Biochemist: The target is the sulfur carrier protein ThiS from Verrucomicrobiae.

Target sequence: MQVTVNGTPTQFSGTSSTVAALLDFLGLAGKPVVVELNQRALFPRELASTPLAEGDVLELVQITAGG

Starting antibody Fv, numbered sequentially along each chain: VH: EVQLVQSGAEVKKPGSSVKVSCKASGGIFIYYLYSWVRQAPGQGLEWMGGIIPILEIINYAQKFQGRVTITADESTSTAYMELSSLRSEDTAVYYCARRFILETEDYPHEVSWGQGTLVTVSS VL: NFMLTQPHSVSESPGKTVTISCTRSSGSIGSYYVYWYQQRPGSAPTTVIYRNSNRPSGVPDRFSGSIDSSSNSASLTISGLKTEDEADYYCQSYEDNKFIWVFGGGTKLTVL

A model of the two together, with the target as the first chain:
């Protein structure tokens, strides 16, 4: 499936089509990022249970260091 | 202009608990770190703990571990700090403070402070 | 755990320049942002420097912040000192966790 990550079209395939699986595919598992899926913020507890769909738009935002 | 409004002063007996509220306005509530800082009379600033709602992260200063509980309620945009087993040494002004946590342009990154809440613990 | 050490007090005459130091006992000062707070008697703290050297809107440019890696310290410098600058000043930084705050002991600035 294709999703858009920070404005960049991204082809994603795997055994799971969840937001957590996408983060793992991007090498971001366990990294301090905030995820917005289609302009909705996701809590960490939601990542593994939130399905991705074709054409979904994700914004991954870094946390300000040293705080 | 005023971003954080705290609950009013309280007088408590030793052994009781106090819960101080911090109502936030402006910005998106869950995108901030909310810290609780106290100041005993004539003393410096002492960090008690903090919460980052969007990350589901809560940290407590070691000194207060086991006596302090920090929570947040997104539906009311309010952070809370509860301190239990109060002693006379807990007499202080309790401040909430917040800082934006996202690494984005054009957002204010300075720390905003509440007005403070005096908690007096006396027998 | 680490400490941020500030002088207990500093004093200087109006129009002069004062520097308040904030020395980190372990870990590199440059690895974590430093904040500076001004507190006048009876008032809540207010931010005068954030993220090492940035001034919030409304803070005069005579306030500046800097980092010195060789002494492992941060500094708040106030030039053109005014009587209204008389206050307590606190530095604040972070543990390795980057969410746990640590304050300096505070510095009382007297303007004579």

All structures and binding changes here are computed predictions, not laboratory measurements.

What does light-chain Y32N do in CDR-L1?

Structural biologist: Predicted affinity rises, and this variant becomes the template for further edits. Light-chain Tyr32 has no stable contact with the target, whereas the smaller Asn32 rests against Gly66 in the target's C-terminal tail. Light-chain Tyr35 and Arg51 also gain hydrogen bonds to the target's Gly67 backbone, while light-chain Lys98 slips away from Gly66. Removing the ring may let the tail settle closer.

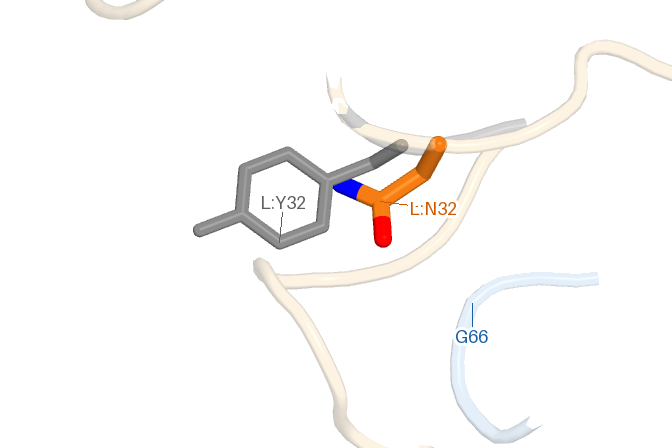
Light-chain Y32N, with the old side chain in gray, the new one in orange and target Gly66 in blue. Here and below, any dashes link polar atoms that lie close in one sampled model; some don't hold up in repeat predictions, and the text doesn't count them.

Biochemist: What about heavy-chain R99K, in CDR-H3?

Structural biologist: Predicted affinity holds about level, so the template stays. Heavy-chain Arg99 hydrogen-bonds to the backbone of target Thr64 and Gly67. Lysine keeps the positive charge and still touches Gly67, but makes neither bond, which suggests that those bonds add little overall.

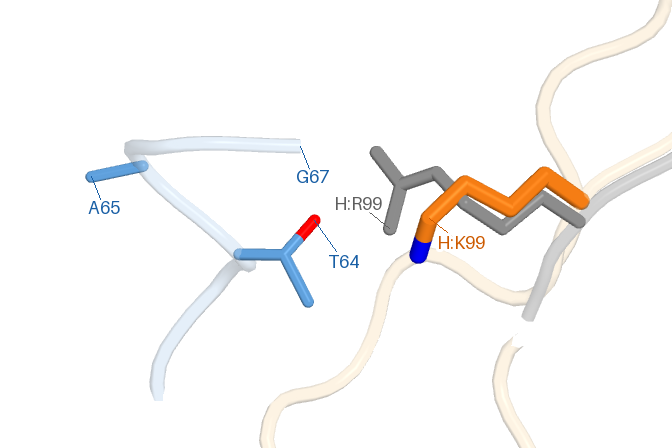
Heavy-chain R99K with target Thr64, Ala65 and Gly67.

Biochemist: And heavy-chain L55V, in CDR-H2, together with heavy-chain R99Y?

Structural biologist: Predicted affinity falls, and the pair is dropped. Heavy-chain Leu55 sits against target Ile63, but the shorter valine only grazes that hydrophobic area. Heavy-chain Tyr99 still hydrogen-bonds to target Thr64 and Gly67, while heavy-chain Glu103 loses its backbone pairing with target Gln62. Lost reach at position 55 is a plausible cause, though the edits are not separated.

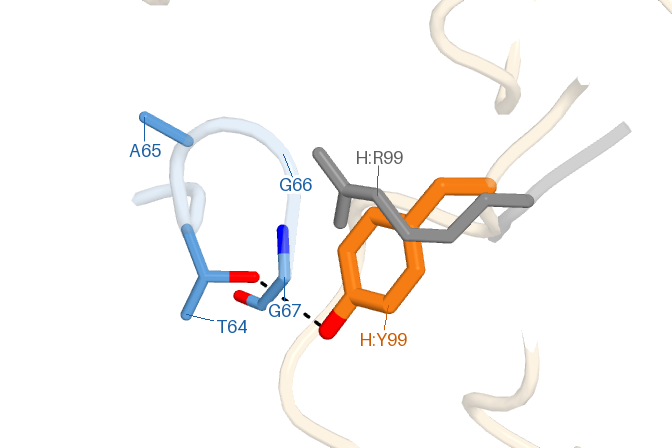
Heavy-chain R99Y with target Thr64, Ala65, Gly66 and Gly67.

Biochemist: How does heavy-chain R99K fare alongside D106E in the same loop?

Structural biologist: There is no clear change in predicted affinity, and neither edit is kept. Heavy-chain Lys99 again gives up the hydrogen bonds to the target's tail. Heavy-chain position 106 makes no lasting contact as either aspartate or glutamate, so lengthening that acid seems to add nothing.

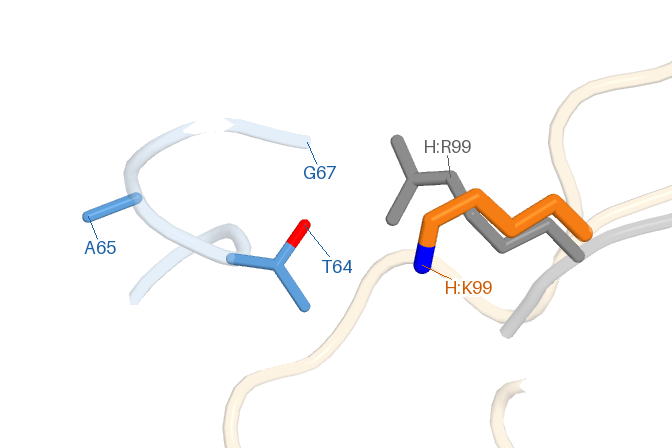
Heavy-chain R99K beside target Thr64, Ala65 and Gly67.

Biochemist: What happens with heavy-chain E103D in CDR-H3 and light-chain Y94S in CDR-L3?

Structural biologist: Predicted affinity is about the same, leaving the template as it is. Heavy-chain Asp103 retains the backbone pairing with target Gln62 and touches Ile63, but lacks glutamate's hydrogen bond to Thr64. Light-chain Tyr94 lies against target Gly66 and Gly67, whereas serine meets only Gly67. Both smaller side chains appear tolerable in this combination.

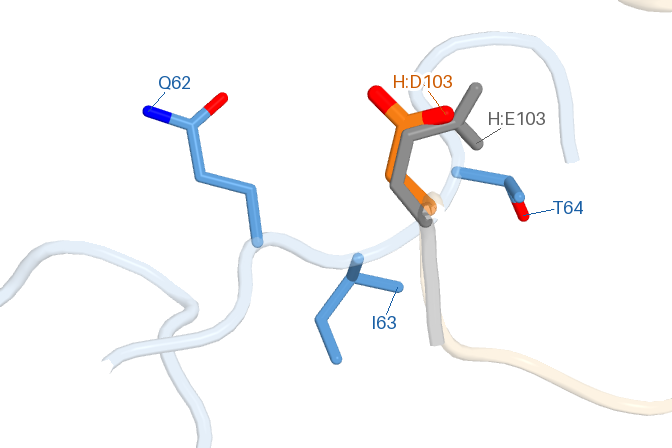
Heavy-chain E103D with target Gln62, Ile63 and Thr64.

Biochemist: Suppose light-chain Y94S comes with light-chain K98M instead.

Structural biologist: That variant falls in predicted affinity and is set aside. Light-chain Ser94 trades the ring's packing for a hydrogen bond to the target's Gly66 backbone. Light-chain Met98 leans on target Ile63 and Ala65, where lysine only skims the tail, and light-chain Tyr33 loses its backbone bond to target Gly66. Since serine is tolerated in the previous variant, the methionine or the combination may be displacing the tail.

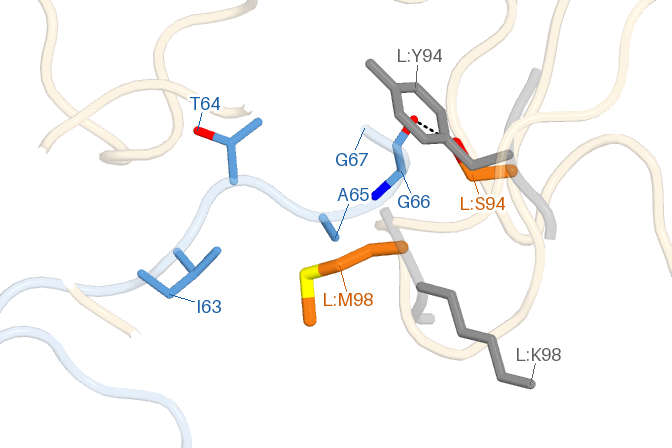
Light-chain Y94S and K98M with target residues Ile63 through Gly67.

Biochemist: What does light-chain Y94E do alone?

Structural biologist: It brings a fall in predicted affinity, so tyrosine stays. Glutamate gives up the ring's contacts with target Gly66 and Gly67 and merely brushes Ala65. Light-chain Tyr35 also loses its hold on target Gly67. A negative charge may be unwelcome so near the target's terminal carboxylate.

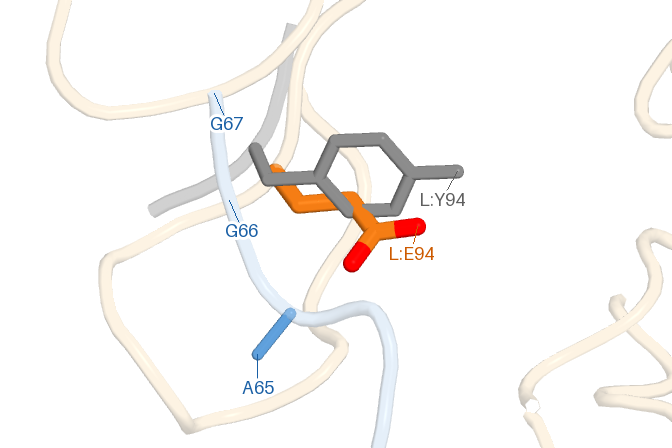
Light-chain Y94E with target Ala65, Gly66 and Gly67.

Biochemist: How about heavy-chain R99E with L102M, both in CDR-H3?

Structural biologist: Predicted affinity rises, making this the new template. Heavy-chain Glu99 lets go of the target's tail, while Met102 covers target Val34 and Val61 as leucine does. Heavy-chain Leu55 now also reaches target Pro32, Val33 and Val34, although heavy-chain Ile101 and Glu103 lose their backbone bonds to target Thr64 and Gln62. Broader hydrophobic packing may outweigh the lost hydrogen bonds, but neither edit can be credited alone.

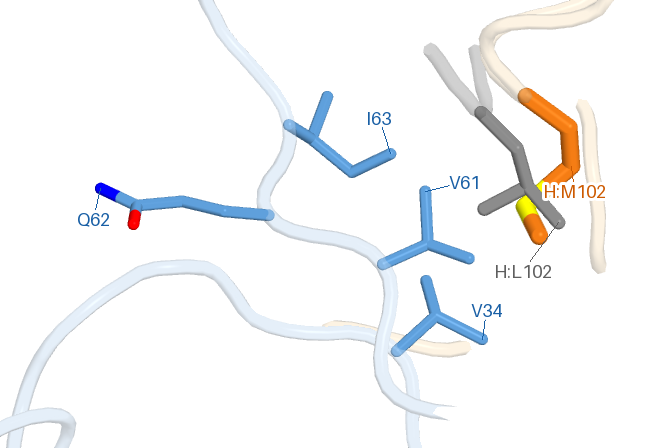
Heavy-chain L102M with target Val34, Val61, Gln62 and Ile63.

Biochemist: How does light-chain Y94E behave on this template?

Structural biologist: Predicted affinity falls sharply, and the edit is discarded. Light-chain Tyr94 touches target Gly66 here; glutamate keeps that contact, adds a backbone hydrogen bond to it and reaches Gly67. Meanwhile, heavy-chain Leu55 loses target Val33, and light-chain Tyr33 loses its packing against Gly66. The contacts alone do not explain so large a fall, though an acid near the target's terminus could again be costly.

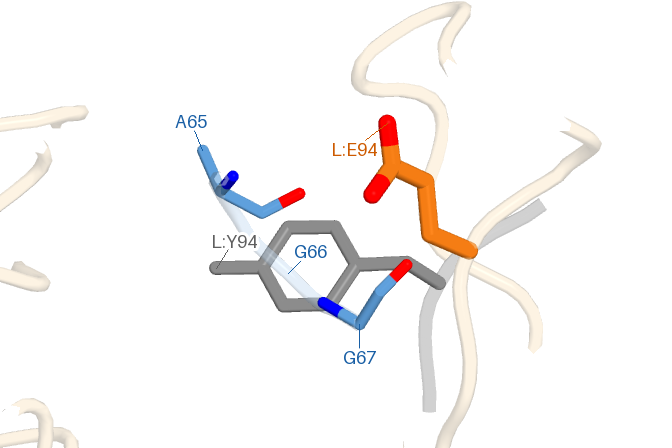
Light-chain Y94E beside target Ala65, Gly66 and Gly67.

Biochemist: And heavy-chain L55I?

Structural biologist: The result is a large fall in predicted affinity, so leucine remains. Heavy-chain Leu55 spans target Pro32, Val33, Val34 and Ile63, but isoleucine retains only Ile63. Its heavy-chain neighbours suffer too: Ile54 leaves target Phe43, and Glu56 loses its bond to the target's Arg45 backbone. Like valine, isoleucine branches close to the backbone, so shape probably matters here beyond hydrophobicity.

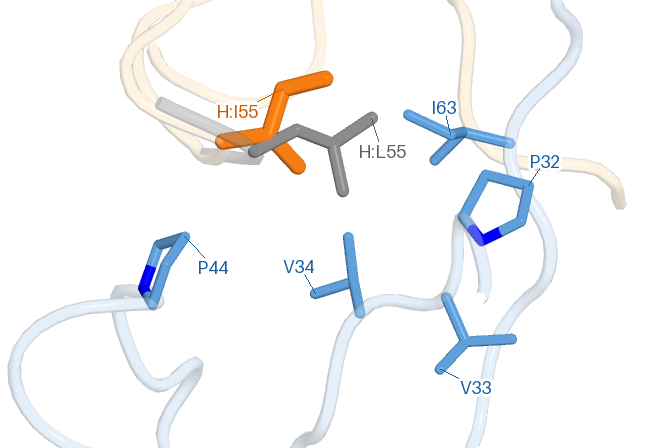
Heavy-chain L55I with target Pro32, Val33, Val34, Pro44 and Ile63.

Biochemist: What comes of heavy-chain M102G plus E103D?

Structural biologist: Predicted affinity falls steeply, and the template is unchanged. Heavy-chain Met102 covers target Val34 and Val61 in the template, while Glu103 makes only glancing contact. The variant cannot be placed reliably on the target, so its contacts are unknown. Glycine removes a hydrophobic side chain and loosens the loop, making it the likelier cause, although it is not tried alone.

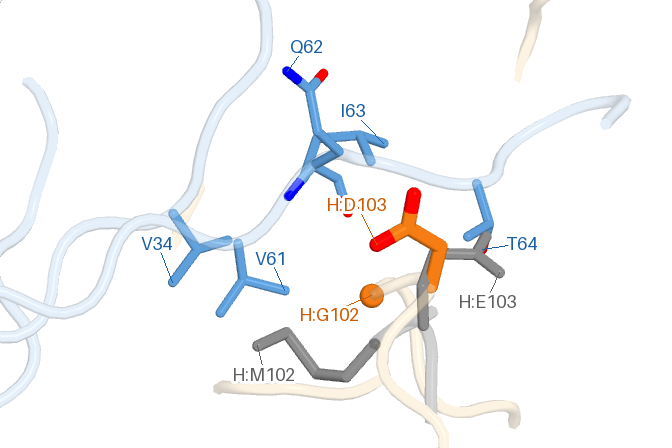
Heavy-chain M102G and E103D with target Val34 and Val61 through Thr64.

Biochemist: What about heavy-chain M102K?

Structural biologist: Predicted affinity falls far below the template's, and methionine is retained. Lysine still touches target Val61 and forms a salt bridge with Glu36, but gives up Val34. Heavy-chain Leu55 also loses target Pro32 and Val33. The salt bridge apparently cannot repay the cost of bringing a charge against these strand valines.

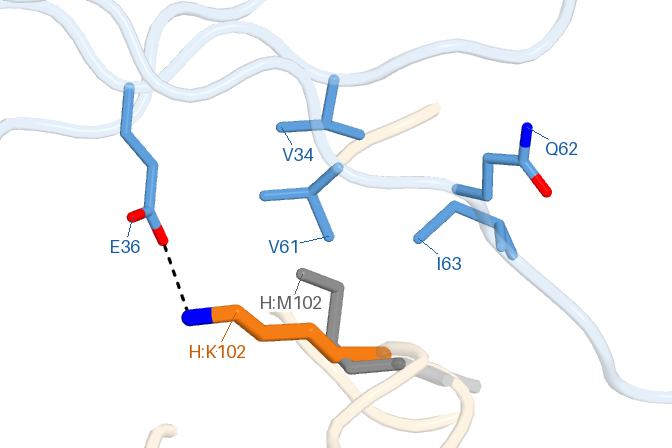
Heavy-chain M102K with target Val34, Glu36, Val61, Gln62 and Ile63.

Biochemist: How does light-chain Y94K turn out?

Structural biologist: It causes a large fall in predicted affinity and is not kept. Tyrosine's contact with target Gly66 disappears, and lysine finds no stable partner. Farther off, heavy-chain Leu55 loses target Pro32, Val33 and Val34. With either charge faring poorly at light-chain position 94, repulsion from the target's terminus is unlikely to be the whole explanation.

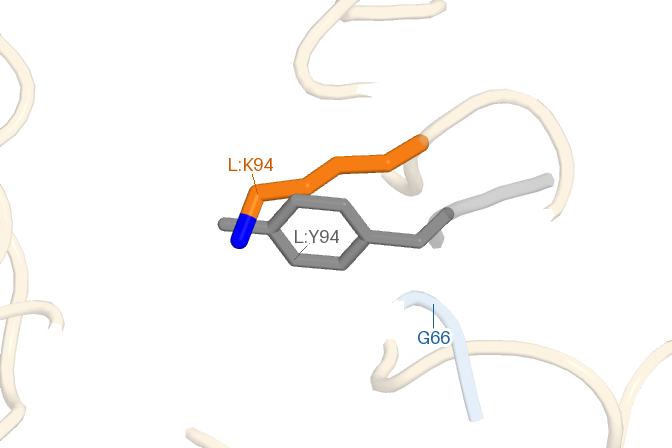
Light-chain Y94K with target Gly66.

Biochemist: And heavy-chain E56I, in CDR-H2?

Structural biologist: Predicted affinity falls heavily, so the template stands. Heavy-chain Glu56 lies along target Phe43, Pro44 and Arg45, forming a salt bridge with the arginine and a hydrogen bond to its backbone. Isoleucine's side chain can supply neither polar interaction. That is a likely reason, though the variant yields no dependable bound structure to inspect.

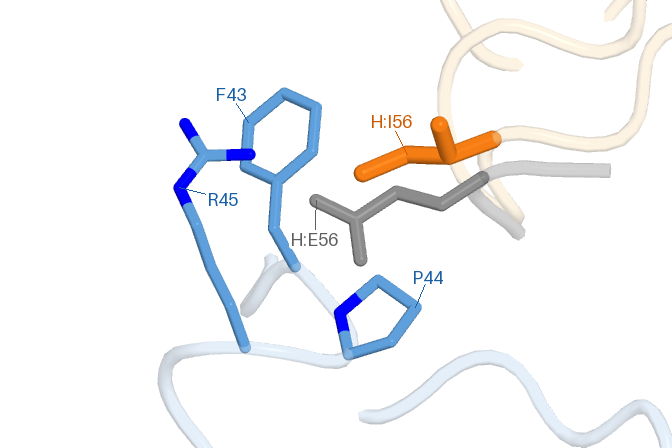
Heavy-chain E56I with target Phe43, Pro44 and Arg45.

Biochemist: What do heavy-chain E105P and H109S do in CDR-H3?

Structural biologist: With this pair predicted affinity rises, and both edits enter the template. Neither position has a persistent target contact before or after. Target Val34 simply changes partners, from heavy-chain Met102 to heavy-chain Tyr31, which does not explain the gain. Proline restricts the backbone and might steady the loop, but the serine or the removal of a charge could matter as well.

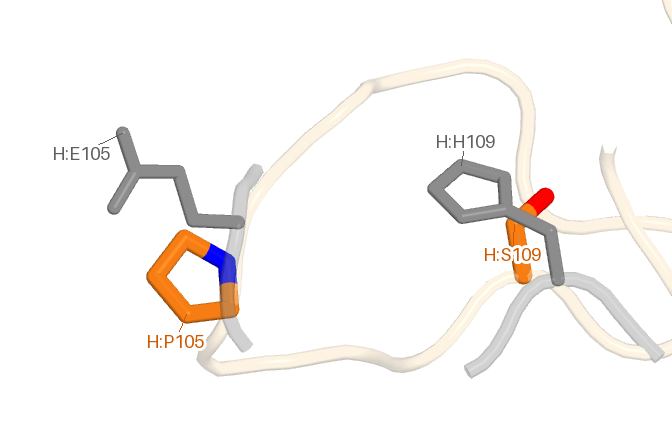
Heavy-chain E105P and H109S, with no target residue near enough to be drawn.

Biochemist: What is the effect of heavy-chain E56F?

Structural biologist: A steep fall in predicted affinity follows, and glutamate stays. No trustworthy binding arrangement emerges. An aromatic ring could in principle stack with target Phe43 or Arg45, but it cannot reproduce glutamate's salt bridge or hydrogen bond. Together with isoleucine, this suggests that the short target helix needs a polar partner, probably an acidic one.

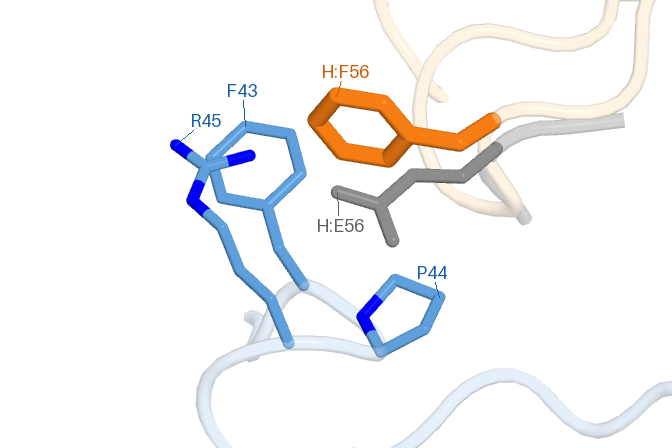
Heavy-chain E56F with target Phe43, Pro44 and Arg45.

Biochemist: How about light-chain Y94T?

Structural biologist: Predicted affinity falls by a wide margin, so the edit is dropped. Threonine scarcely reaches target Gly66, where tyrosine makes steady contact. Light-chain Phe99 also loses target Ala65, although heavy-chain Met102 regains target Val34. Glycine leaves its backbone exposed, and a flat ring may cover that surface better than a short, branched side chain.

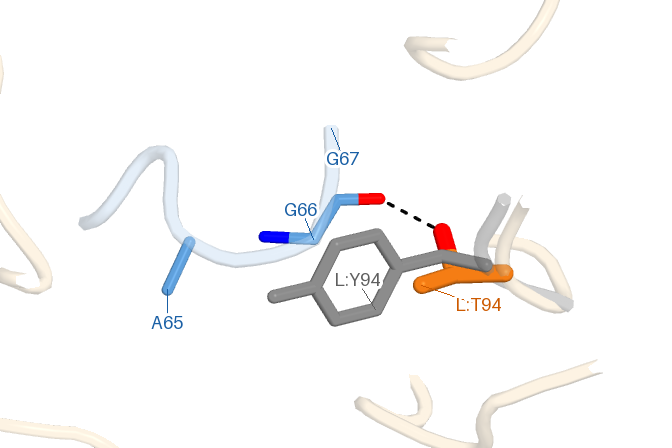
Light-chain Y94T with target Ala65, Gly66 and Gly67.

Biochemist: And light-chain Y94E on the current template?

Structural biologist: Predicted affinity falls, and the template keeps its tyrosine. Glutamate only grazes target Ala65 and Gly66, with no contacts changing elsewhere. That points to a local cost, perhaps from replacing the ring beside the tail with a charged group.

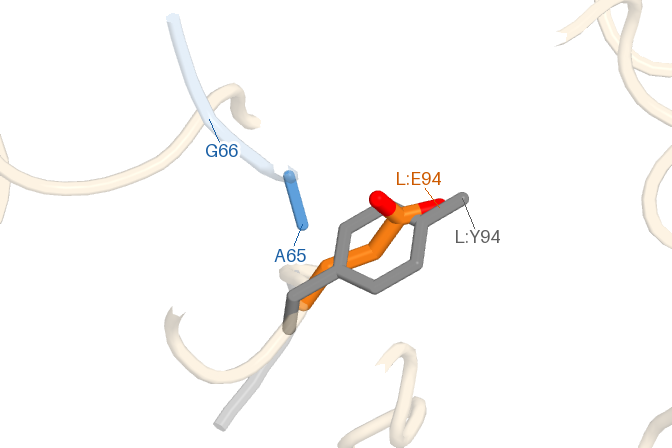
Light-chain Y94E with target Ala65 and Gly66.

Biochemist: Which design is best overall?

Structural biologist: It is the template carrying light-chain Y32N and heavy-chain R99E, L102M, E105P and H109S. Its predicted affinity is far above that of the starting antibody, and its interface is modelled with confidence.

Final sequence: VH: EVQLVQSGAEVKKPGSSVKVSCKASGGIFIYYLYSWVRQAPGQGLEWMGGIIPILEIINYAQKFQGRVTITADESTSTAYMELSSLRSEDTAVYYCAREFIMETPDYPSEVSWGQGTLVTVSS VL: NFMLTQPHSVSESPGKTVTISCTRSSGSIGSNYVYWYQQRPGSAPTTVIYRNSNRPSGVPDRFSGSIDSSSNSASLTISGLKTEDEADYYCQSYEDNKFIWVFGGGTKLTVL

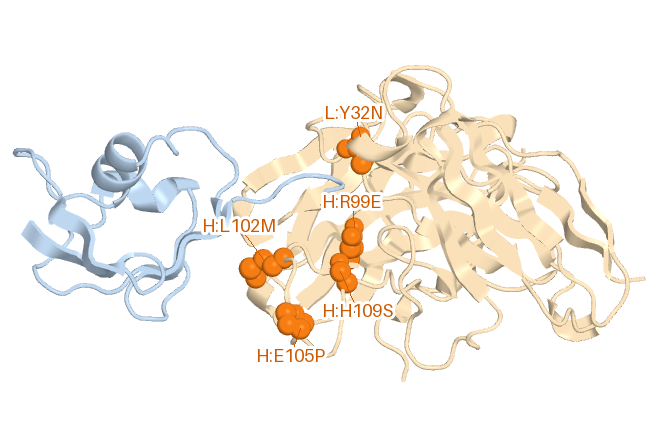
The whole final complex, with the target in pale blue, the binder in pale orange and the side chains that differ from the start as orange spheres.

Biochemist: So what does this target want from a binder?

Structural biologist: The predictions favor well-fitted hydrophobic side chains over target Pro32, Val33, Val34, Val61 and Ile63. That means leucine at heavy-chain 55 and a sizeable nonpolar residue such as methionine at heavy-chain 102, supported by heavy-chain Ile54 and Ile101 and light-chain Phe99. Beside that patch, they favor glutamate at heavy-chain 56 to engage target Arg45, while heavy-chain Tyr31, which is never varied, hydrogen-bonds to target Glu36.

Around the target's glycine tail, they favor the uncharged light-chain residues Asn32, Tyr33 and Tyr94. Hydrogen bonds from heavy-chain 99 appear dispensable, and CDR-H3 positions that never touch the target can still matter. The things to avoid are beta-branched residues at heavy-chain 55, hydrophobic replacements at heavy-chain 56, lysine and probably glycine at heavy-chain 102, and a charge or threonine at light-chain 94.